# Mutating a helical minibinder against an Asticcacaulis lipoprotein

The target, a lipoprotein from Asticcacaulis or one domain of it: MQVRLGLGFFKRVAAAAAMLTLSACNMFPVGPDLAKAPTPFGNAAQVDIANADEGMDVQIRHTPDGDRITLTYPMLGKKPYEGDVTYHAIDGTAAETNWLIAANVFQSADRSVYAILKYPKGTTFAPGSETEGSIMMVTCVMRMPSEAEIEAKYNADDNATEEEQSEMLASALGDIMGGCDFNTIEEVHAFGPKVLAAAQEEADINAKVPASRQEDNYEWKPVTITVP

The starting minibinder: MVKKILLTLLKIDETKKLSQEAADFLFESAEKVRKILPEAAIMLLQVFLKGIRKAAYYNPDDNPELLEKSEERAKKMIEEIKEEMQ

Modelled complex:
């Protein structure tokens, strides 16, 4: 019996051998770096954010010269991915501050993956402090196109053969299920709140459905934020 | 056909409801596509299942028997198509 546990493709590792893998790159939205903005850390000389998880390691180091991430995914090989980090503040809660993080780990100036960092509101990152927070890697969220997008792209689809229409359908459904590449920074900024809303909706649904219908596509991983 | 399928899926997602007409159309469409490109039929049924799950949560009293039967049928059809592709 196979028990499906953990993340979706990126967040679900049960049945990984049976799910011939799309690479993790195909499961992550990718797009531009975020606009340079003040970091959450103020004037701190160094901040270290770290977790260790059997399926993923995340380490972020902030210094006055810049912010760097090291990311290890065993499914992508054993070489760590490294890159620059940028931040975009997103709406938090009464208890928590949230940030969207872009990590340029593919060694390309315009290709970033995204995560959401959260920690208690009011955290000051004073020297010697240690704060417990959480990080969630942003995975592709199913994105239904608008009616206008469908009309613009598929207005004349009936002129195609049935084979061509089936290929068009596969492409369209692929975009819905995993086609979450971003072309503009505005798309990236809008996506963070959508991921948070989707995660909350999944939690609300899971609270009311049988366990056999529950999904676990959004997982917060604990991190320790240390200011030397 | 692509446009109509996508508009039907969008309508389910927006309204969080499933009509018999939408279900019949989507299953008929999946059977047609299955004969041509079975991977696309599986993907169609997977997106349909997510719409059913939302509809059952947000509007559980709207066509509940239809939602349950459609979920069972879609899951069964996905497994049948996967076996045919072996």
């Amino acid at each position: 019996m196979q028990v499906r546990l953990g993340l979706g493709f990126f967040k679900r590792v049960a049945a990984a051998a049976a799910m011939l893998t799309l690479s993790a790159c195909n499961m992550f939205p990718v797009g531009p770096d975020l606009a340079k903005a003040p970091t959450p850390f103020g004037n701190a000389a160094q901040v270290d954010i770290a977790n260790a998880d059997e399926g993923m390691d995340v380490q972020i180091r902030h210094t006055p010269d810049g912010d760097r991430i090291t990311l290890t995914y065993p499914m992508l090989g054993k070489k760590p991915y490294e890159g620059d980090v940028t931040y975009h503040a997103i709406d938090g809660t009464a208890a928590e501050t949230n940030w969207l993080i872009a990590a340029n780990v593919f060694q390309s100036a315009d290709r970033s993956v995204y995560a959401i960092l959260k920690y208690p509101k009011g955290t000051t990152f004073a020297p010697g402090s240690e704060t417990e927070g959480s990080i969630m890697m942003v995975t592709c969220v199913m994105r239904m196109p608008s009616e206008a997008e469908i009309e613009a792209k598929y207005n004349a689809d009936d002129n195609a053969t049935e084979e061509e229409q089936s290929e068009m359908l596969a492409s369209a459904l692929g975009d819905i299920m995993g086609g979450c590449d971003f072309n503009t920074i505005e798309e990236v900024h809008a996506f963070g709140p959508k991921v948070l809303a989707a995660a909350q909706e999944e939690a609300d649904i899971n609270a009311k459905v049988p366990a056999s219908r529950q999904e676990d596509n959004y997982e917060w991983k604990p991190v320790t934020i240390t200011v030397p | 056909m692509v446009k109509k399928i996508l508009l039907t899926l969008l309508k389910i997602d927006e309204t969080k409801k499933l009509s018999q007409e939408a279900a019949d159309f989507l299953f008929e469409s999946a059977e047609k596509v299955r004969k041509i490109l079975p991977e696309a039929a599986i993907m169609l049924l997977q997106v349909f299942l997510k719409g059913i799950r939302k509809a059952a949560y947000y509007n559980p009293d709207d066509n509940p028997e239809l939602l349950e039967k459609s979920e069972e049928r879609a899951k069964k059809m996905i497994e049948e198509i996967k076996e045919e592709m072996q």

The site has two main parts. Binder helix 1 lies along a largely hydrophobic target surface around Met144, Ile150, Tyr154 and Leu169, with its N-terminus at Asp157. Binder helix 3 reaches a more polar patch around Glu201, Ile205 and Arg213. All structures and binding outcomes here are computed, not measured.

Each mutant is compared with the template, meaning the best design so far. Mutated residues are the binder's, and their contact partners are the target's.

## Val2Leu, Leu6Trp, Leu37Asn

Val2 touches target Tyr154 and Leu169, Leu6 sits against Ile150, Tyr154 and Ala172, and Leu37 meets Ser166 and Glu167. Together, the mutations are predicted to strengthen binding, and this becomes the template.

In a shifted pose, Leu2 reaches Met168 and Ile176. Trp6 extends to Met144, Pro145 and Met177 and hydrogen-bonds to the Ile176 backbone, while Asn37 bonds to the Leu169 backbone. Fuller coverage of the hydrophobic surface probably helps, though this mutant cannot apportion credit.

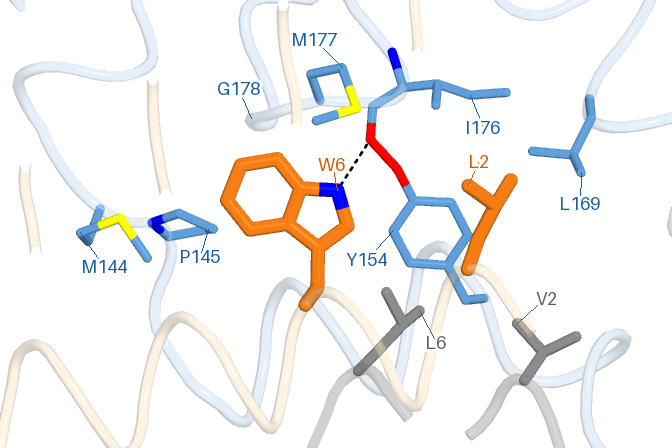
Leu6Trp and Val2Leu near target Met144, Tyr154 and Ile176, with old side chains gray, new ones orange and target residues blue. In every panel, a dashed line is a polar contact in that particular model; the text follows the consensus of the predictions, so the two can differ.

## Lys4Asp, Ile36Val, Pro38Arg, Arg53Ala

Lys4 grazes target Asp157, Ile36 rests on Ser166, Leu169 and Ala170, and Pro38 has no steady partner. Arg53 engages Glu202, Asn206 and Tyr218. This variant is expected to be far less able to bind.

Val36 loses Leu169, Ala53 only brushes Arg213, and Asp4 and Arg38 make no lasting contact. The pose moves, breaking the backbone hydrogen bonds from binder residues 1 and 2 to Asp157. The losses may add up.

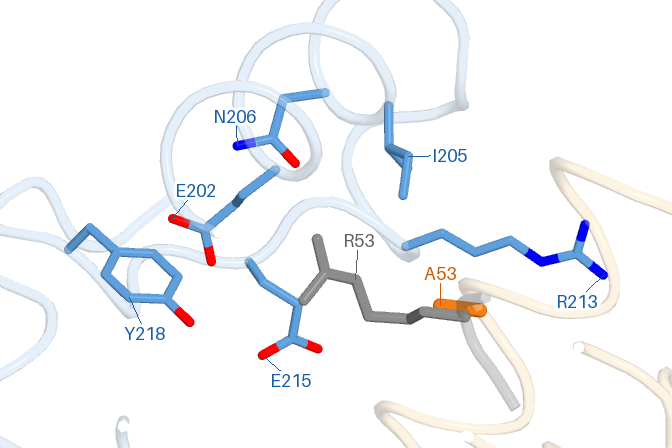
Arg53Ala with target Glu202, Asn206, Arg213 and Tyr218.

## Leu7Tyr

Leu7 lies against target Glu147 and Ile150. Tyrosine leaves the design about as good a binder in the prediction, so the template stays.

Tyr7 keeps both contacts and hydrogen-bonds to Glu151. That bond may gain little over bonding to water.

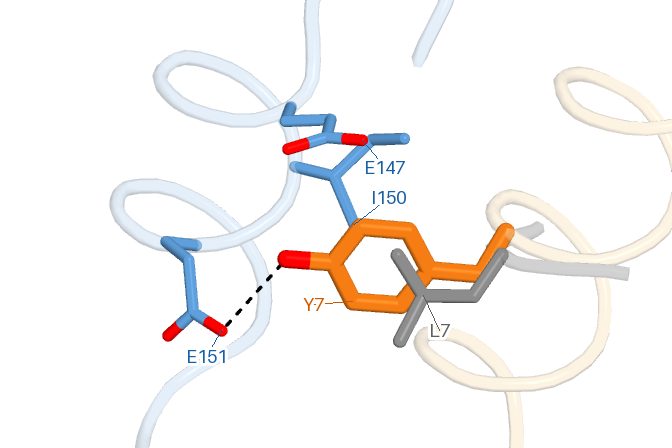
Leu7Tyr with target Glu147, Ile150 and Glu151.

## Trp6Ala, Val33Ile, Ala56Ile

Trp6 spans the target from Met144 to Met177, while Val33 and Ala56 just graze Leu169 and Arg213, respectively. Predicted affinity falls sharply.

Ala6 retains only Ile150 and Tyr154. Ile33 settles on Leu169, Ile56 finds no partner, and the same two Asp157 bonds vanish as the pose shifts. Removing the indole is the likeliest cause, although it is not isolated here.

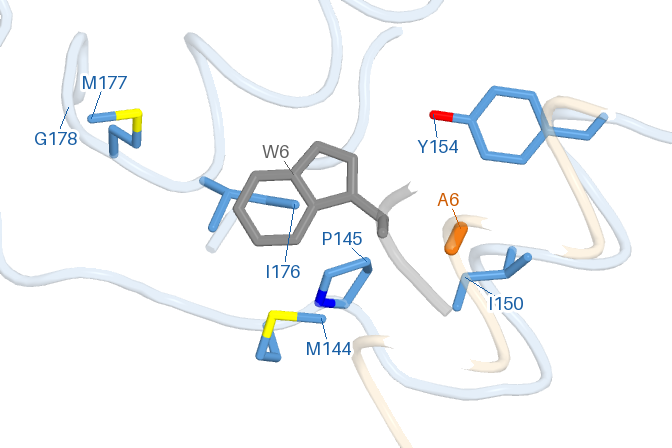
Trp6Ala with target Met144, Ile150, Tyr154 and Met177.

## Lys4Met, Leu10Met, Lys54Ala

Lys4 is marginal at the interface, Leu10 contacts target Met144, Glu147 and Ile150, and Lys54 pairs with Glu201. Computed affinity is badly compromised.

The complex cannot be modelled with confidence, so there are no new contacts to interpret. Disturbed packing at position 10 and the missing charge at 54 are both candidates.

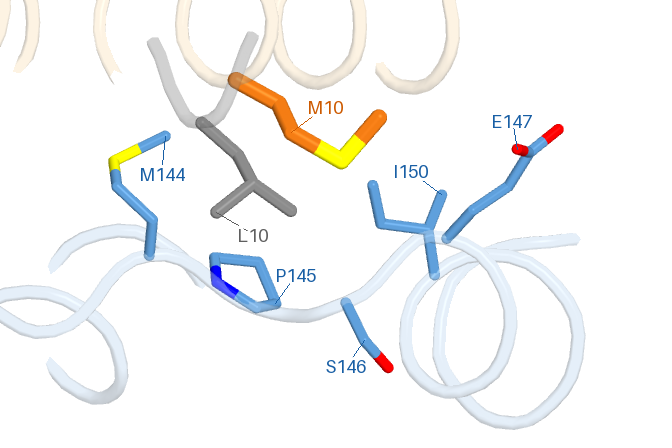
Leu10Met with target Met144, Glu147 and Ile150.

## Val33Arg

Val33, in helix 2, lightly touches target Leu169. With arginine here, the binder's hold is predicted to loosen greatly.

Arg33 does lie against Leu169, but the binder shifts, losing those two Asp157 bonds and the contact of Leu2 with Ile176. A long, charged side chain probably fits poorly against this hydrophobic spot.

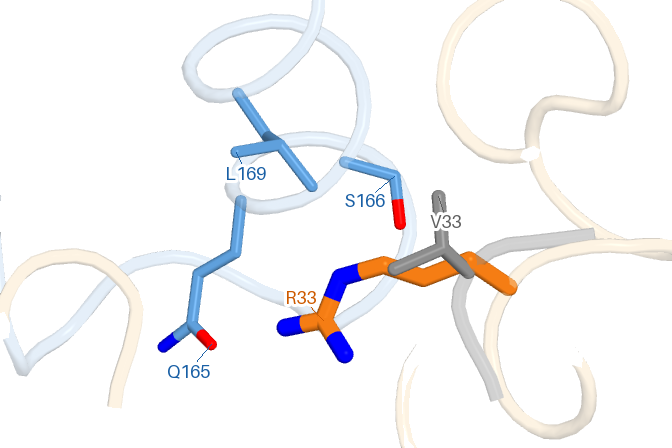
Val33Arg near target Gln165, Ser166 and Leu169, with the old binder overlaid on the new pose.

## Glu39Ala

Glu39 has no consistent target contact. Alanine leaves predicted binding essentially as is, and is not kept.

Ala39 skims Leu173. The hydrogen bond from binder Asn37 to Leu169 disappears without evident cost, suggesting that it contributes little.

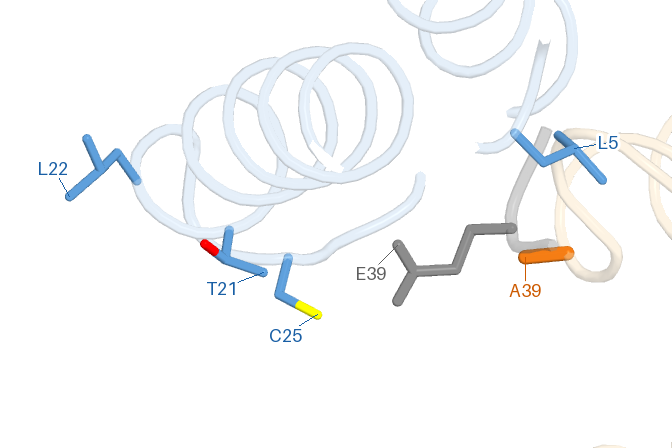
Glu39Ala with target Thr21, Leu22 and Cys25.

## Trp6Phe

Trp6 provides broad packing and a hydrogen bond to the target's Ile176 backbone. The phenylalanine variant is predicted to be less able to bind.

Phe6 keeps Ile150 and Tyr154 but trades Met144, Pro145 and Met177 for Leu169, Ala172, Leu173 and Ile176. The pose shifts and the two Asp157 bonds go. This single mutation shows that aromaticity alone is not enough: tryptophan's size, its ring NH or both seem to set the pose.

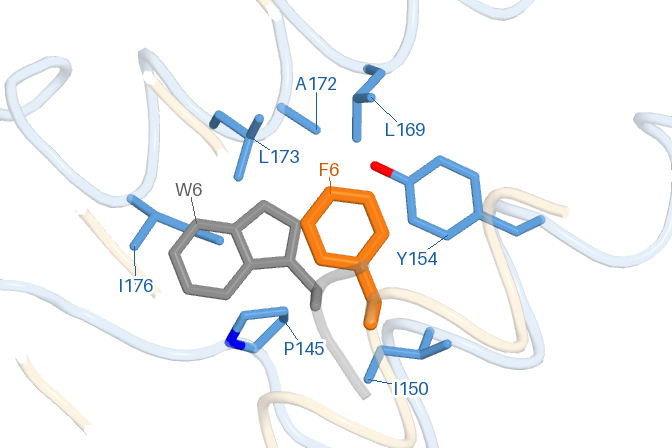
Trp6Phe with target Ile150, Tyr154, Leu173 and Ile176.

## Leu10Ile, Asp13Ser, Pro38Gln

Leu10 and Asp13 both touch target Met144, while Pro38 is free of the target. The mutations yield a weaker predicted binder.

Ile10 contacts Pro145 and Ile150 but loses Met144 and Glu147. Ser13 scarcely reaches Met144, and Gln38 adds no contact. Binder Lys3 also loses its salt bridge to Asp158. Thinner coverage of Met144 may be responsible.

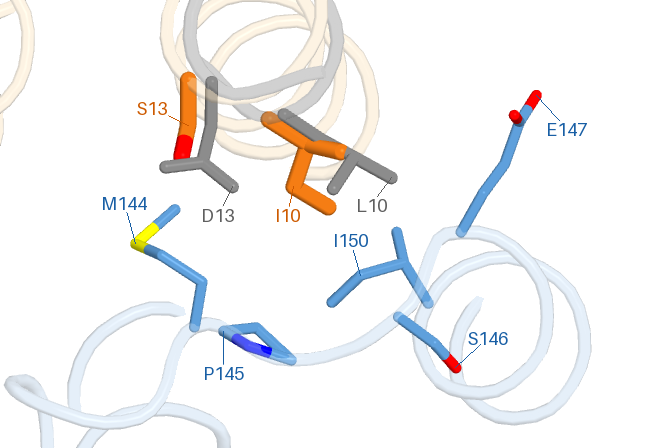
Leu10Ile and Asp13Ser with target Met144, Pro145 and Ile150.

## Leu7Met, Leu9Met, Pro38Leu, Tyr58Arg

Leu7 contacts target Glu147 and Ile150, Leu9 brushes Met144, and Pro38 has no partner. Tyr58 hydrogen-bonds to Glu201 and leans on Ile205. Modelled affinity drops steeply.

Met7 preserves its contacts, while Met9 and Leu38 have none. Arg58 forms a salt bridge with Glu201 but gives up Ile205. The pose shifts and the two Asp157 bonds break, though the contacts do not reveal which mutation drives this.

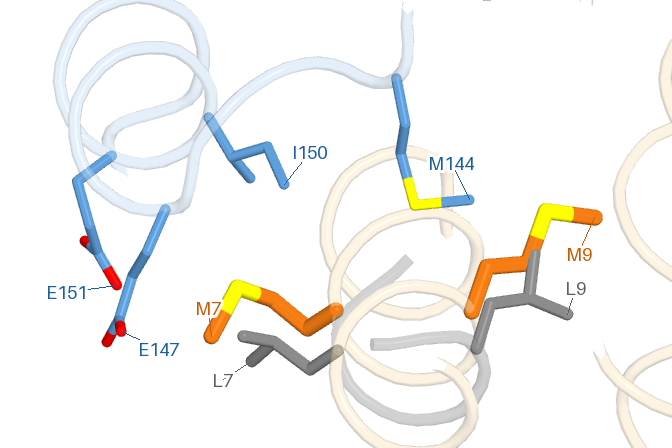
Leu7Met and Leu9Met with target Met144, Glu147 and Ile150.

## Asp13Tyr

Asp13 sits against target Met144. With tyrosine, predicted affinity is improved, and this mutant becomes the template.

Tyr13 covers both Met144 and Val141, and binder Val33 gains a contact with Ile176. An aromatic ring likely suits these nonpolar neighbors better than a carboxylate does.

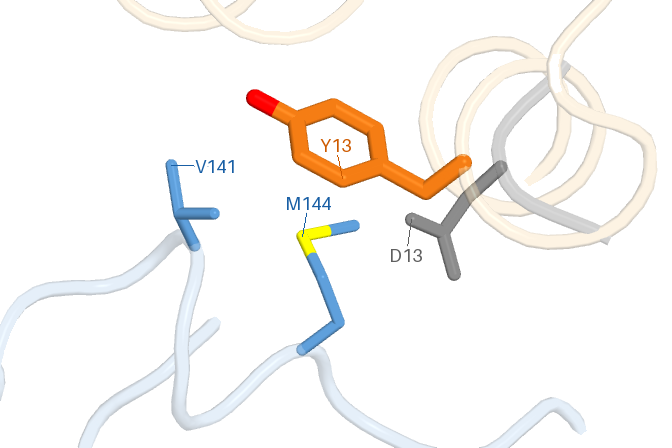
Asp13Tyr with target Val141 and Met144.

## Leu10Phe, Glu39Arg, Lys50Leu, Arg53Asn

In the new template, Leu10 touches target Met144, Ser146, Glu147 and Ile150, and Glu39 meets Met19 and Leu173. Lys50 and Arg53 form salt bridges with Glu215 and Glu202, respectively. The binder's grip is expected to slacken considerably.

The pose changes, Phe10 loses Met144, and Leu50 keeps only Val141. Arg39 and Asn53 have no steady partners. Losing both salt bridges while disturbing helix 1 plausibly explains the drop.

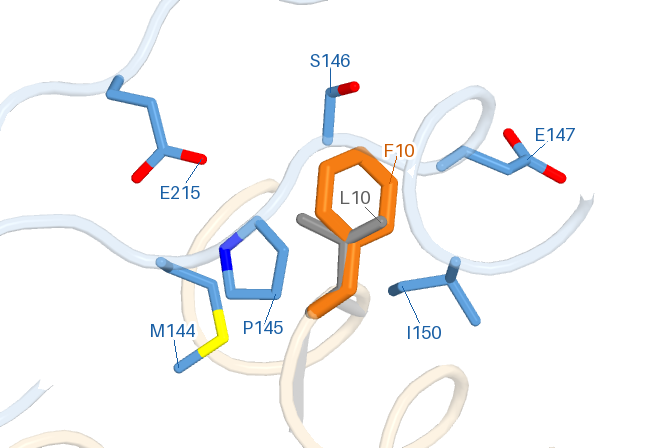
Leu10Phe with target Met144, Glu147 and Ile150, with the old binder overlaid on the new pose.

## Met1Leu, Leu2Asp, Asn37Leu, Tyr58Phe

The backbones of Met1 and Leu2 bond to target Asp157, and Leu2 nestles against Tyr154, Leu169 and Ile176. Asn37 bonds to the Leu169 backbone, and Tyr58 to Glu201. These mutations greatly weaken predicted binding.

In the altered pose, Asp2 hardly reaches Tyr154, Leu1 bonds to Gln165 instead, and Leu37 returns to Ser166 and Glu167. Phe58, lacking the hydroxyl, loses contact. A carboxylate in a hydrophobic spot beside Asp157 is a strong suspect, but shares the blame with the other changes.

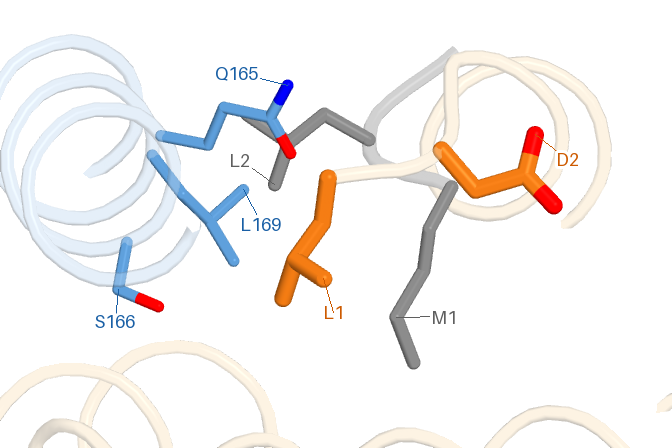
Leu2Asp and Met1Leu near target Gln165 and Leu169, with the old binder overlaid on the new pose.

## Val47Ile, Arg53Ile, Lys54Arg, Glu83Lys

Val47 touches target Met27, and Arg53 engages Glu202, Asn206, Arg213 and Tyr218. Lys54 pairs with Glu201 and Glu202, while Glu83 has no partner. This variant is predicted to be better able to bind and becomes the template.

Ile53 rests on Arg213, Arg54 keeps both salt bridges, and binder Lys50 switches from Glu215 to Glu202. Ile47 grazes Cys25, and Lys83 makes no steady contact. Arg53 is therefore replaceable, perhaps because Lys50 takes over its acidic partner. The contacts do not single out a source for the gain.

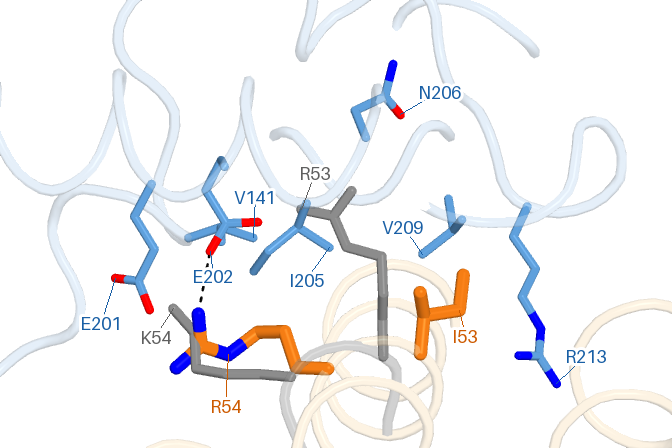
Arg53Ile and Lys54Arg with target Glu201, Glu202 and Arg213.

## Leu49Asp

Leu49 makes no lasting target contact. Aspartate leaves a roughly equal predicted binder, so the template is unchanged.

Asp49 lies near the like-charged Glu215, but the position may be too peripheral for repulsion to matter much.

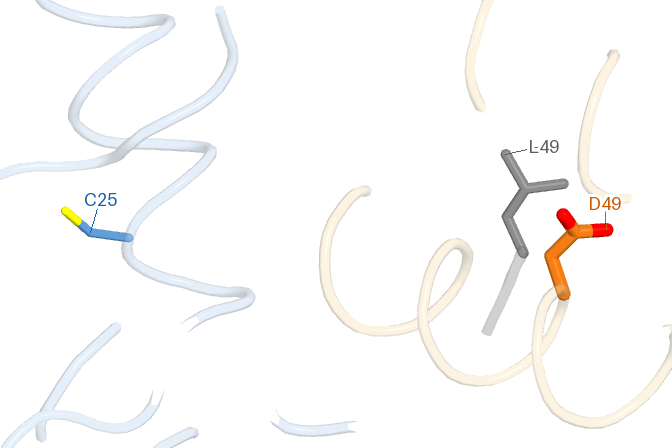
Leu49Asp with target Cys25.

## What this target wants

The best design carries Val2Leu, Leu6Trp, Asp13Tyr, Leu37Asn, Val47Ile, Arg53Ile, Lys54Arg and Glu83Lys. It is predicted to bind far better than the start, with a confidently modelled interface.

Its sequence: MLKKIWLTLLKIYETKKLSQEAADFLFESAEKVRKINPEAAIMLLQIFLKGIIRAAYYNPDDNPELLEKSEERAKKMIEEIKKEMQ

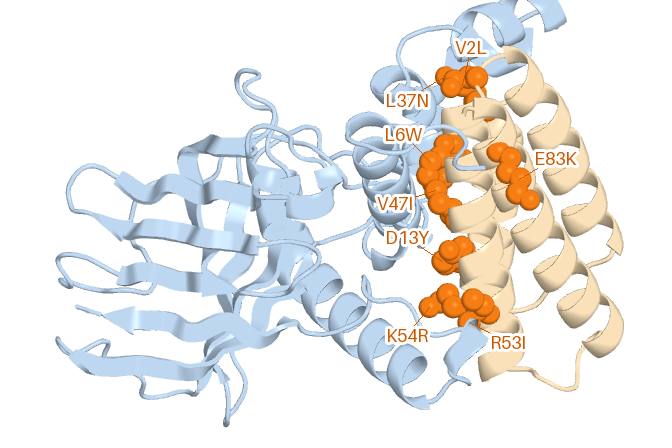
The final complex, with the target pale blue, the binder pale orange and side chains that differ from the start as orange spheres.

The predictions favor a hydrophobic face on binder helix 1: Leu2, Trp6, Leu10 and Tyr13, covering target Val141, Met144, Ile150, Tyr154 and Ile176. Single mutations support Trp6 and Tyr13 most directly. They also favor an N-terminal backbone bonded to Asp157, an arrangement repeatedly disrupted in the poorer mutants.

On helix 3, the favored design puts positive side chains at 50 and 54 toward target Glu201 and Glu202, isoleucine at 53 against Arg213, and tyrosine at 58 bonded to Glu201. That evidence comes from combined mutations and is less certain.

Binder positions 7, 39 and 49 tolerate Tyr, Ala and Asp, respectively. The predictions argue against shrinking Trp6 or placing arginine at 33, and more tentatively against an acid at 2 or replacing Leu10.